# Substitutions in a minibinder against a B3/B4 domain protein

The target was a B3/B4 tRNA-binding domain-containing protein from Desulfosporosinus nitroreducens, possibly a single domain of it, and the starting design was a 77-residue minibinder. All structures and binding outcomes described here were computed rather than measured.

Target sequence: MLPQLESVVKGKKIPEGLPLVEAMFIAELQNMLLTAGHDLDQISLPLRFSVSTGQESYLTLSGREVTAVAGDLMFSDRQSVISSILRGPDRRTAITEGTSRVLYSAYAPPGVEQELTMKHLNDMEGYVRLFSKEAVTTVKKIYG

Starting design: MDELEELFEELDNAEGFTEEEMKEFADRLLERGKEAVDESDDLAEAFDIVRRANAKLFRKFLDAMNPDVVYEIQRSR

Predicted complex (target, then binder):
């Protein structure tokens, strides 16, 4: 892990692996906002946020089928749920070593100020650029 | 951790929040959660704190829930 990031997480050791995932983990621990990352090239538009009825199933990163928790917030593309807060991200759209276009999304629970949400996006952008100096941000938005 | 668990219980038991009360509570919860995250030596525990704090705020305030964040980073090949 880059030395300048160790102070951000108070010396915790993030599992080494994919830089795009490490950046996300660091931002989550810094800002207390859950974030999901997806390979944009595996997503079938349109994207949709919805509240689970408890009947939606998808495969997680481990390859196990899970059912979303009723009342949980879900993120979906045209094909399937790609993340939920309580069950986590899916396998189909997972970030891999081959990922060149990434979508990060975070839900700010009601009551969370937009300034914290924007700080979170800025931090994530900066952390990614520490791993990949040539990374380009094409969209950075708060949708409320 | 004791203060964080007390906030979780307070949130679970409370009824009715104004918008300002939700903001104040979220600020306190995330602040105490961040302190607990920083004090933890266990990565799994730290992520559990993040997850629980977010989930409790979401579950309690569902009718006011707005998805606030979509964000994309693109990397040229």
């Amino acid at each position: 892990m880059l030395p300048q990031l160790e102070s951000v997480v108070k010396g915790k050791k993030i599992p080494e692996g994919l830089p795009l995932v490490e950046a996300m983990f660091i931002a989550e621990l810094q800002n207390m906002l859950l974030t999901a990352g997806h390979d944009l090239d595996q997503i079938s538009l349109p994207l949709r946020f919805s509240v689970s009825t408890g009947q939606e199933s998808y495969l997680t990163l481990s390859g196990r089928e899970v059912t979303a928790v009723a009342g949980d917030l879900m993120f979906s593309d045209r094909q399937s749920v790609i993340s939920s807060i309580l069950r986590g991200p899916d396998r189909r759209t997972a970030i891999t070593e081959g990922t060149s276009r990434v979508l990060y999304s975070a839900y700010a629970p009601p009551g969370v100020e937009q300034e914290l949400t924007m700080k979170h996006l800025n931090d994530m952008e900066g952390y990614v650029r520490l791993f990949s100096k040539e990374a380009v941000t094409t969209v950075k938005k708060i949708y409320g | 951790m004791d203060e964080l668990e007390e906030l979780f219980e307070e949130l679970d038991n409370a009824e009715g929040f104004t918008e300002e009360e939700m903001k104040e509570f979220a600020d306190r919860l995330l602040e105490r959660g961040k302190e607990a995250v920083d004090e933890s030596d266990d990565l799994a525990e730290a992520f559990d704190i993040v997850r629980r704090a977010n989930a409790k705020l979401f579950r309690k305030f569902l009718d006011a829930m707005n998805p606030d964040v979509v964000y994309e980073i693109q990397r040229s090949r």

The binder lay against the target with its second and third helices and a C-terminal strand. From the helices, L30 and V50 met target M32, F47 met target F25 and L29, and F58 rested on target L73 and I85. The strand made backbone hydrogen bonds to the target's own strands, at V102, V136, V139 and Y143.

Each variant was made from the best design so far, the incumbent, and compared with it. The starting design was the first incumbent.

## M22R

Binder M22, in the second helix, only grazed target G111. With arginine there, the design was about as likely to bind, by the model, and the incumbent stayed. R22 was equally peripheral, which probably explains why the added charge mattered little.

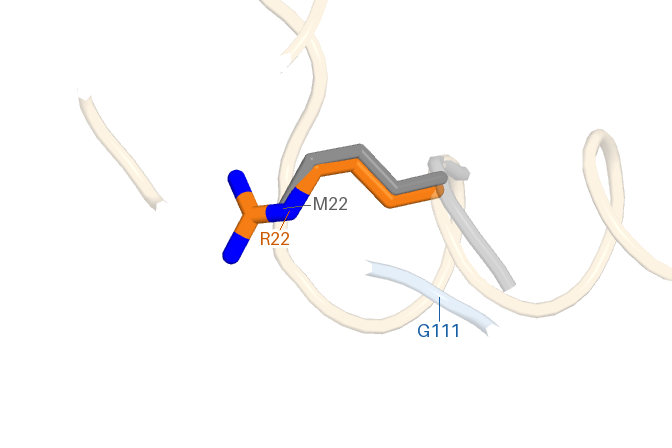
M22R beside target G111, with the old side chain in gray, the new one in orange and target residues in blue. Dashes in these pictures mark polar contacts in a single prediction; only those that persist from model to model count as bonds in the text.

## E72Y and I73Y

Two neighboring strand residues became tyrosine: E72, which touched target L40, and I73, which touched target Y104 and E125. The model judged this variant less likely to bind, and it was dropped. Y72 now paired with the backbone of target Y104, while Y73 took over target L40 and V139. This suggests that the strand slipped by one residue, though it does not show which tyrosine was costly.

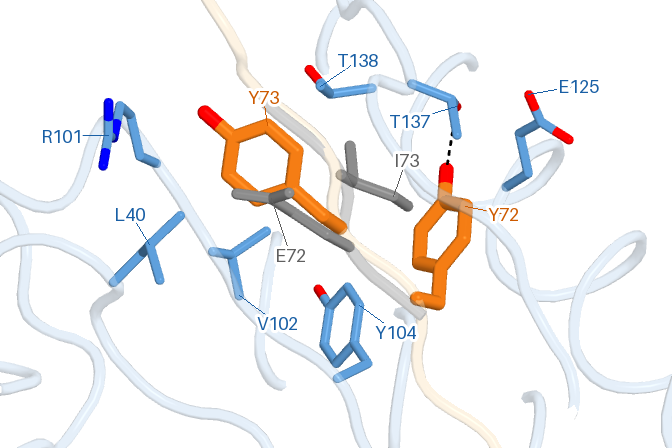
E72Y and I73Y among target L40, V102, Y104, E125 and T138.

## N54Y and E72L

In the third helix, N54 hydrogen-bonded to the backbone of target M32 and lay against target L34 and P109. It became tyrosine, while E72, beside target L40, became leucine. Binding was far less likely, by the model, and the pair was discarded. No reliable pose emerged, so contacts could not apportion the blame.

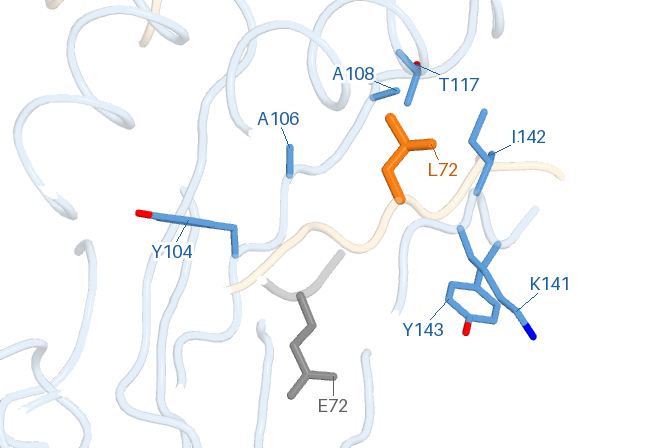
E72L, with the variant laid onto the earlier pose, near target Y104, A106, T117 and I142.

## V70L and R75G

These substitutions enlarged V70, which touched target F49 and Y143, and removed the side chain of R75, which touched target A135. The variant was predicted to be less likely to bind and was not kept. Neither new residue held a steady contact, so the strand may have loosened at both positions.

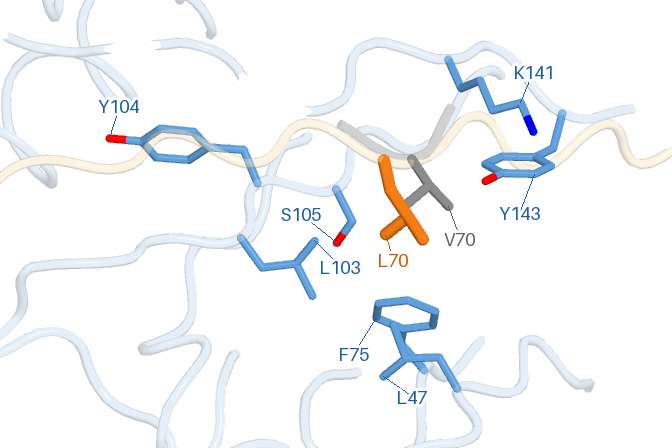
V70L near target L47, F75, L103 and Y143.

## G33I and Y71I

Isoleucine replaced both G33, which brushed target M32, and Y71, which sat among target Y104, L121, M124 and K140. By the model, the result was much less likely to bind, leaving the incumbent in place. The binder could not be positioned with confidence. Crowding at the helical glycine or loss of the aromatic ring could each have contributed.

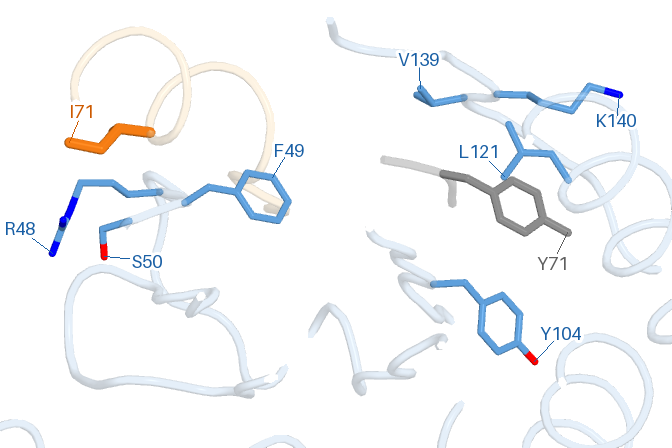
Y71I, with the variant overlaid on the earlier pose, near target F49, Y104, L121 and K140.

## R51Y and N54Y

Binder R51 and N54 both touched target L34, and N54 also bonded to the backbone of target M32. Changing both to tyrosine made binding less likely in the model, and neither was retained. Y51 reached target L86, while Y54 spread over target L33, L34, I85, Y107 and P109, bonding to the backbone of Y107. The broader contact brought no benefit, perhaps because the rings were awkward to accommodate.

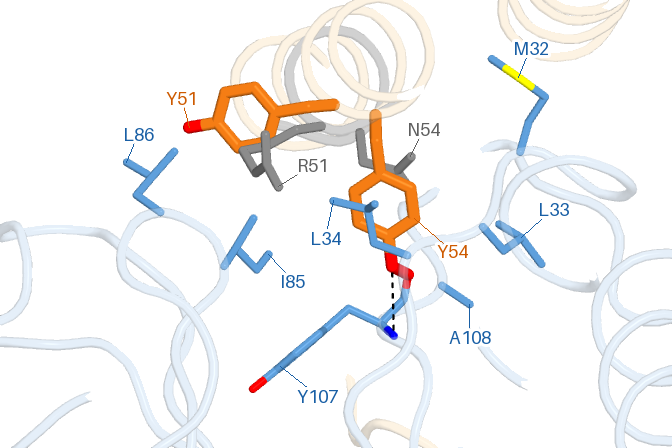
R51Y and N54Y beside target M32, L34, I85, L86 and Y107.

## N54F

Here the sole change was phenylalanine for N54, next to target M32, L34 and P109. The model rated the variant far less likely to bind, and it was rejected. It had no dependable pose. Together with both tyrosine variants at this position, the result suggested that the site poorly tolerated an aromatic ring.

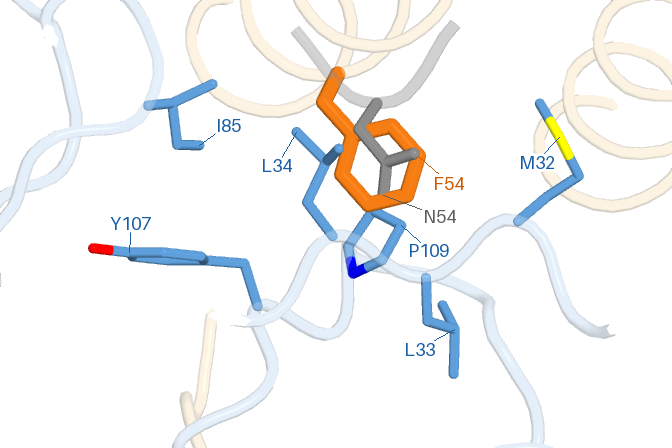
N54F near target M32, L34, I85 and P109.

## V37P and Y71H

Proline replaced V37, whose backbone bonded to target K12, and histidine replaced Y71, which lay against target Y104, L121, M124 and K140. Predicted binding became far less likely, and the incumbent stood. Again the pose was uncertain. Proline can disrupt a helix and histidine offers less nonpolar surface than tyrosine, but the two effects were not separated.

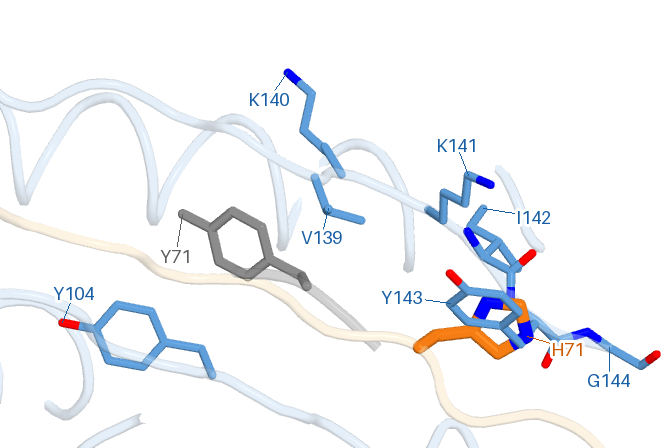
Y71H, with the variant superposed on the earlier pose, near target Y104, K140 and Y143.

## N54S

Serine shortened binder N54, the hydrogen-bond partner of target M32. The modelled likelihood of binding was about the same, so asparagine stayed. S54 kept contact with target L34 but lost M32 and P109. The hydrogen bond thus seemed dispensable, and compact size more important.

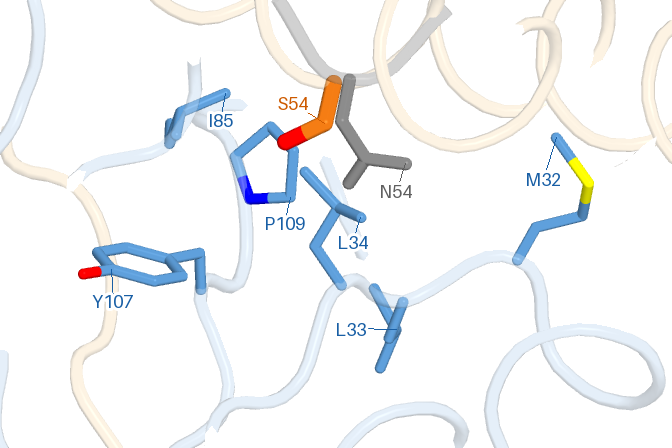
N54S beside target M32, L34 and P109.

## F58V and E72F

Binder F58, on target L73 and I85, became valine, and E72, on target L40, became phenylalanine. This variant was about as likely to bind as the incumbent, by the model, and did not replace it. V58 kept both partners and added target P109. F72 paired with the backbone of target Y104 and settled against L121, M124 and K140. A gain at one position may have masked a loss at the other.

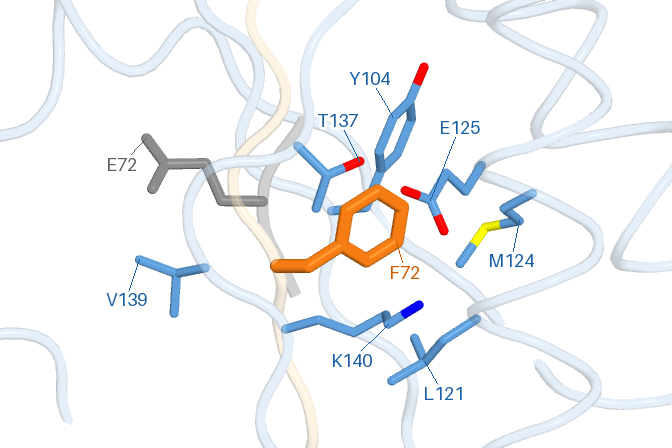
E72F among target Y104, L121, M124 and K140.

## E72L

Leucine alone replaced E72, which touched target L40 and paired with the backbone of target V139. The variant was more likely to bind, by the model, and became the incumbent.

L72 paired instead with target Y104, and its side chain met target Y104, M124, E125, T137 and K140. The strand had apparently shifted register by one residue, turning binder Y71 toward target F75, L103 and Y143. Because side chains alternate along a strand, such a shift swaps the faces they occupy. Leucine probably suited this largely nonpolar site, where burying glutamate would be costly. Its success alone also pointed to N54Y as the liability in their earlier pairing.

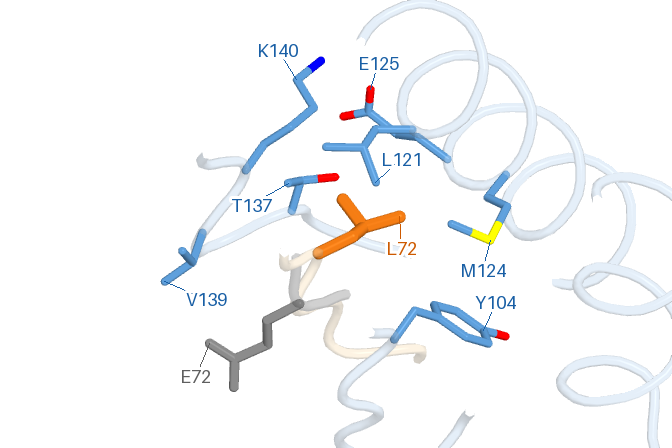
E72L among target Y104, M124, E125, T137 and K140.

## F58K and L62Y

In the new incumbent, F58 covered target L73, I85 and Y107 through P110, while L62 skimmed target P110. They became lysine and tyrosine, respectively. The model found binding less likely, and the pair was set aside. K58 bonded to the backbone of target Y107 but lost A108 and P110, and Y62 reached target V51 and L73. Placing a charge on a nonpolar patch may have outweighed the new contacts.

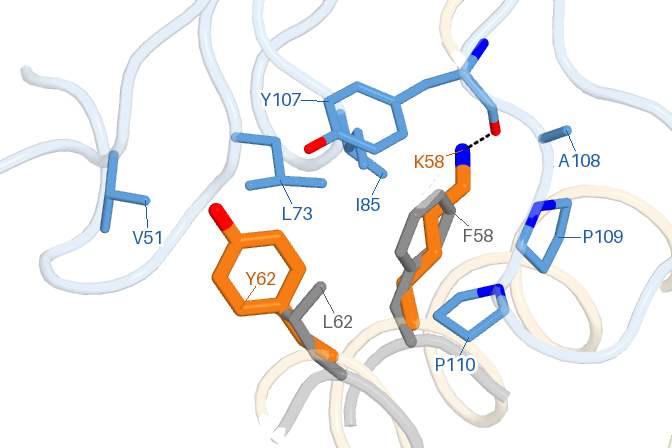
F58K and L62Y against target V51, L73, I85, Y107 and P110.

## R77M

The binder's terminal R77, in slight contact with target S100, became methionine. This left the design less likely to bind, according to the model, so arginine remained. M77 only brushed target S132 and E134, while binder Y71 lost target F75 and binder L72 lost target M124. The faint contacts at position 77 did not themselves explain the decline.

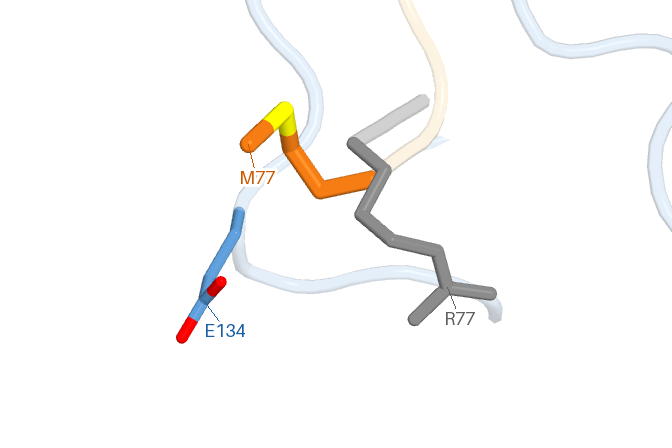
R77M near target E134.

## A26I and Y71R

Isoleucine replaced A26, on target G111, and arginine replaced Y71, which lay against target F75, L103, S105 and Y143. The variant was far less likely to bind, by the model, and was discarded. I26 still met target G111, but the pose shifted and R71 had no stable partner, losing even the backbone bond to target K141. A charge probably suited that site poorly, although a cost from A26I could not be excluded.

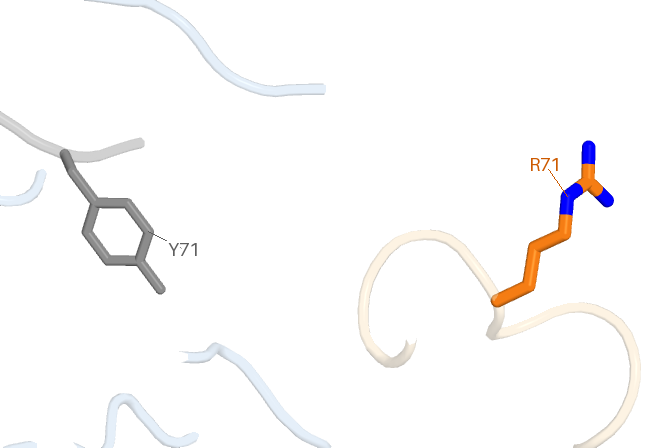
Y71R, with the old binder laid onto the new pose and no target residue close enough to be drawn.

## Q74I and S76L

Binder Q74 hydrogen-bonded to target E125 and T137, and S76 touched target L20 and bonded to S100 and S132. With isoleucine and leucine in their respective places, binding was predicted to be more likely, and both joined E72L in the incumbent.

I74 lay against target V102, V128 and A135, and L76 against target L20 and S100. Backbone pairing with target V102 and S100 survived. Nonpolar packing seemingly more than repaid the lost hydrogen bonds, though neither substitution was tested alone.

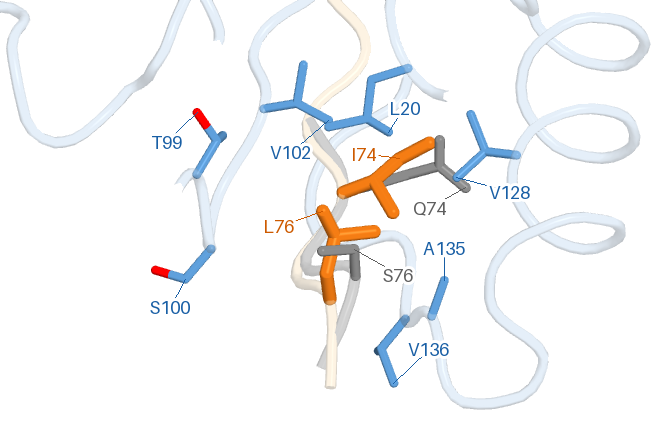
Q74I and S76L among target L20, S100, V102, V128 and A135.

## Y71W and L72M

Tryptophan replaced Y71, on target L47, F75, L103, S105 and Y143, and methionine replaced L72, on target Y104, L121, M124 and K140. The model saw little change in the likelihood of binding, and the incumbent held. Both new residues kept their backbone bonds and most neighbors, suggesting that these sites accepted more than one hydrophobic shape.

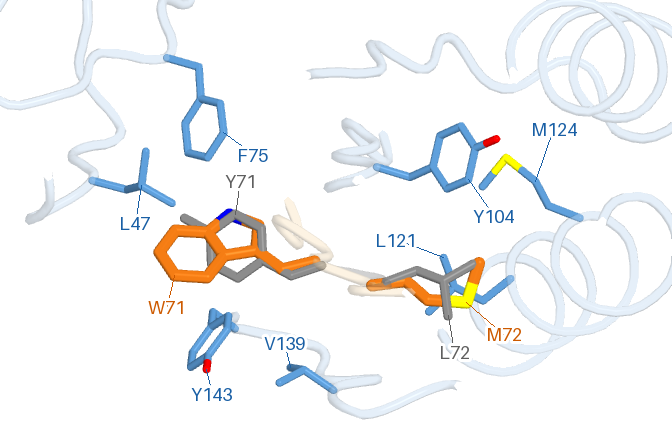
Y71W and L72M among target L47, F75, L121, M124 and Y143.

## M65Y and V70G

Loop residue M65, which grazed target P110 and G111, became tyrosine. Strand residue V70, which touched target A106, T117, L121 and I142, became glycine. By the model, this variant was far more likely to bind, and it took over as incumbent.

Y65 rested on target P110, and binder M22 now met target P110 and G111. G70 kept only its backbone bond to target A106. Aromatic rings often stack well on proline, and glycine may have relieved crowding beneath the strand. Either substitution, or both, could have produced the gain.

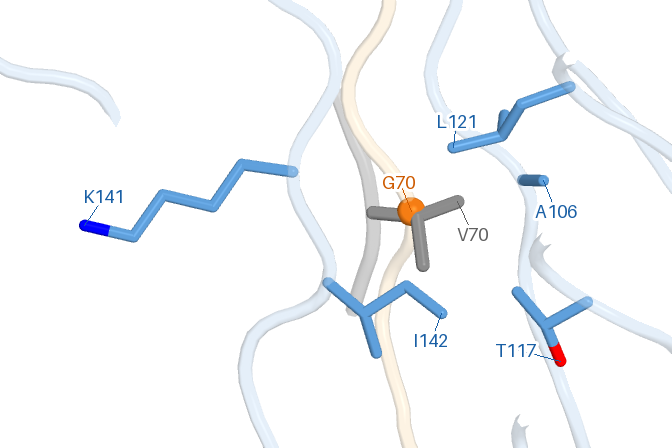
V70G beside target A106, T117, L121 and I142.

## Y71I and I73V

Binder Y71, on target F49, F75, L103, S105 and Y143, became isoleucine, and I73, on target L40, L103 and V139, became valine. Binding was about equally likely in the model, and neither change was adopted. I71 lost target F75 and V73 lost target L40, but backbone pairing persisted, plausibly because β-branched residues suit strands. The ring at 71 was dispensable here, so the earlier failure involving Y71I may have reflected G33I or the different strand sequence and register.

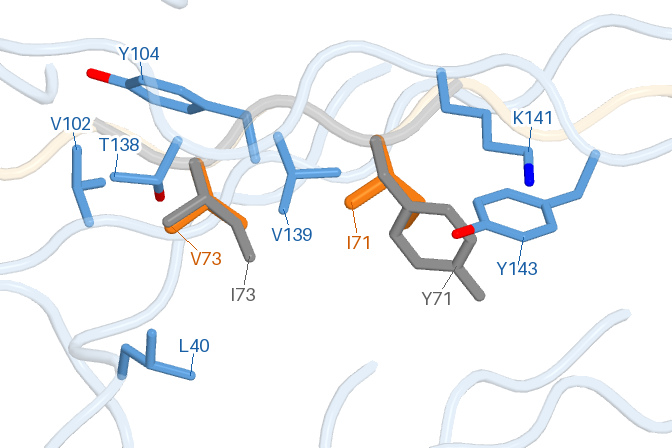
Y71I and I73V near target L40, V139, K141 and Y143.

## The resulting design and the target's preferences

The best design carried M65Y, V70G, E72L, Q74I and S76L. By the model, it was far more likely to bind than the starting design, and its interface was predicted with confidence.

Final design: MDELEELFEELDNAEGFTEEEMKEFADRLLERGKEAVDESDDLAEAFDIVRRANAKLFRKFLDAYNPDVGYLIIRLR

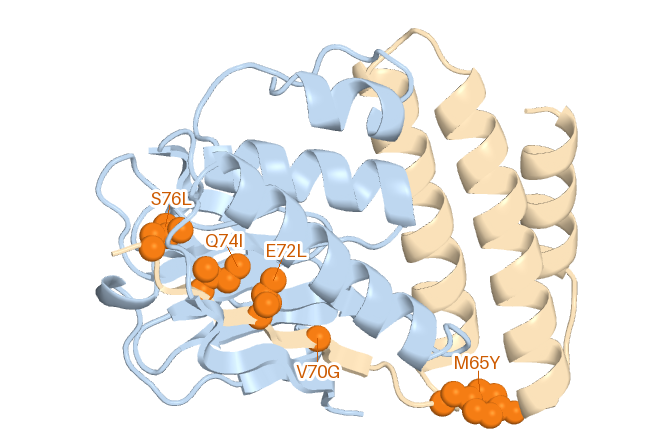
The whole final complex, with the target in pale blue, the binder in pale orange and the side chains that differ from the start as orange spheres.

The predictions favored a binder strand paired along both edges, with target S100 to A108 on one side and V136 to Y143 on the other. Its side chains were best hydrophobic: leucine or methionine at 72 facing target L121 and M124, an aromatic residue or isoleucine at 71, and isoleucine or valine at 73. Isoleucine at 74 with leucine at 76 was favored as a pair, as was glycine at 70 with tyrosine at 65.

On the helices, the preferred design kept nonpolar L30, F47 and V50 over the target's F25 to L34 region, F58 over target L73, I85 and P109, and a compact residue such as asparagine or serine at 54. The predictions disfavored aromatic rings at binder position 54 and methionine at 77. Less certainly, since each came with a second substitution, they also disfavored positive charge at 58 or 71, bulk at 33, proline at 37, tyrosines at 72 and 73, and leucine at 70 with glycine at 75.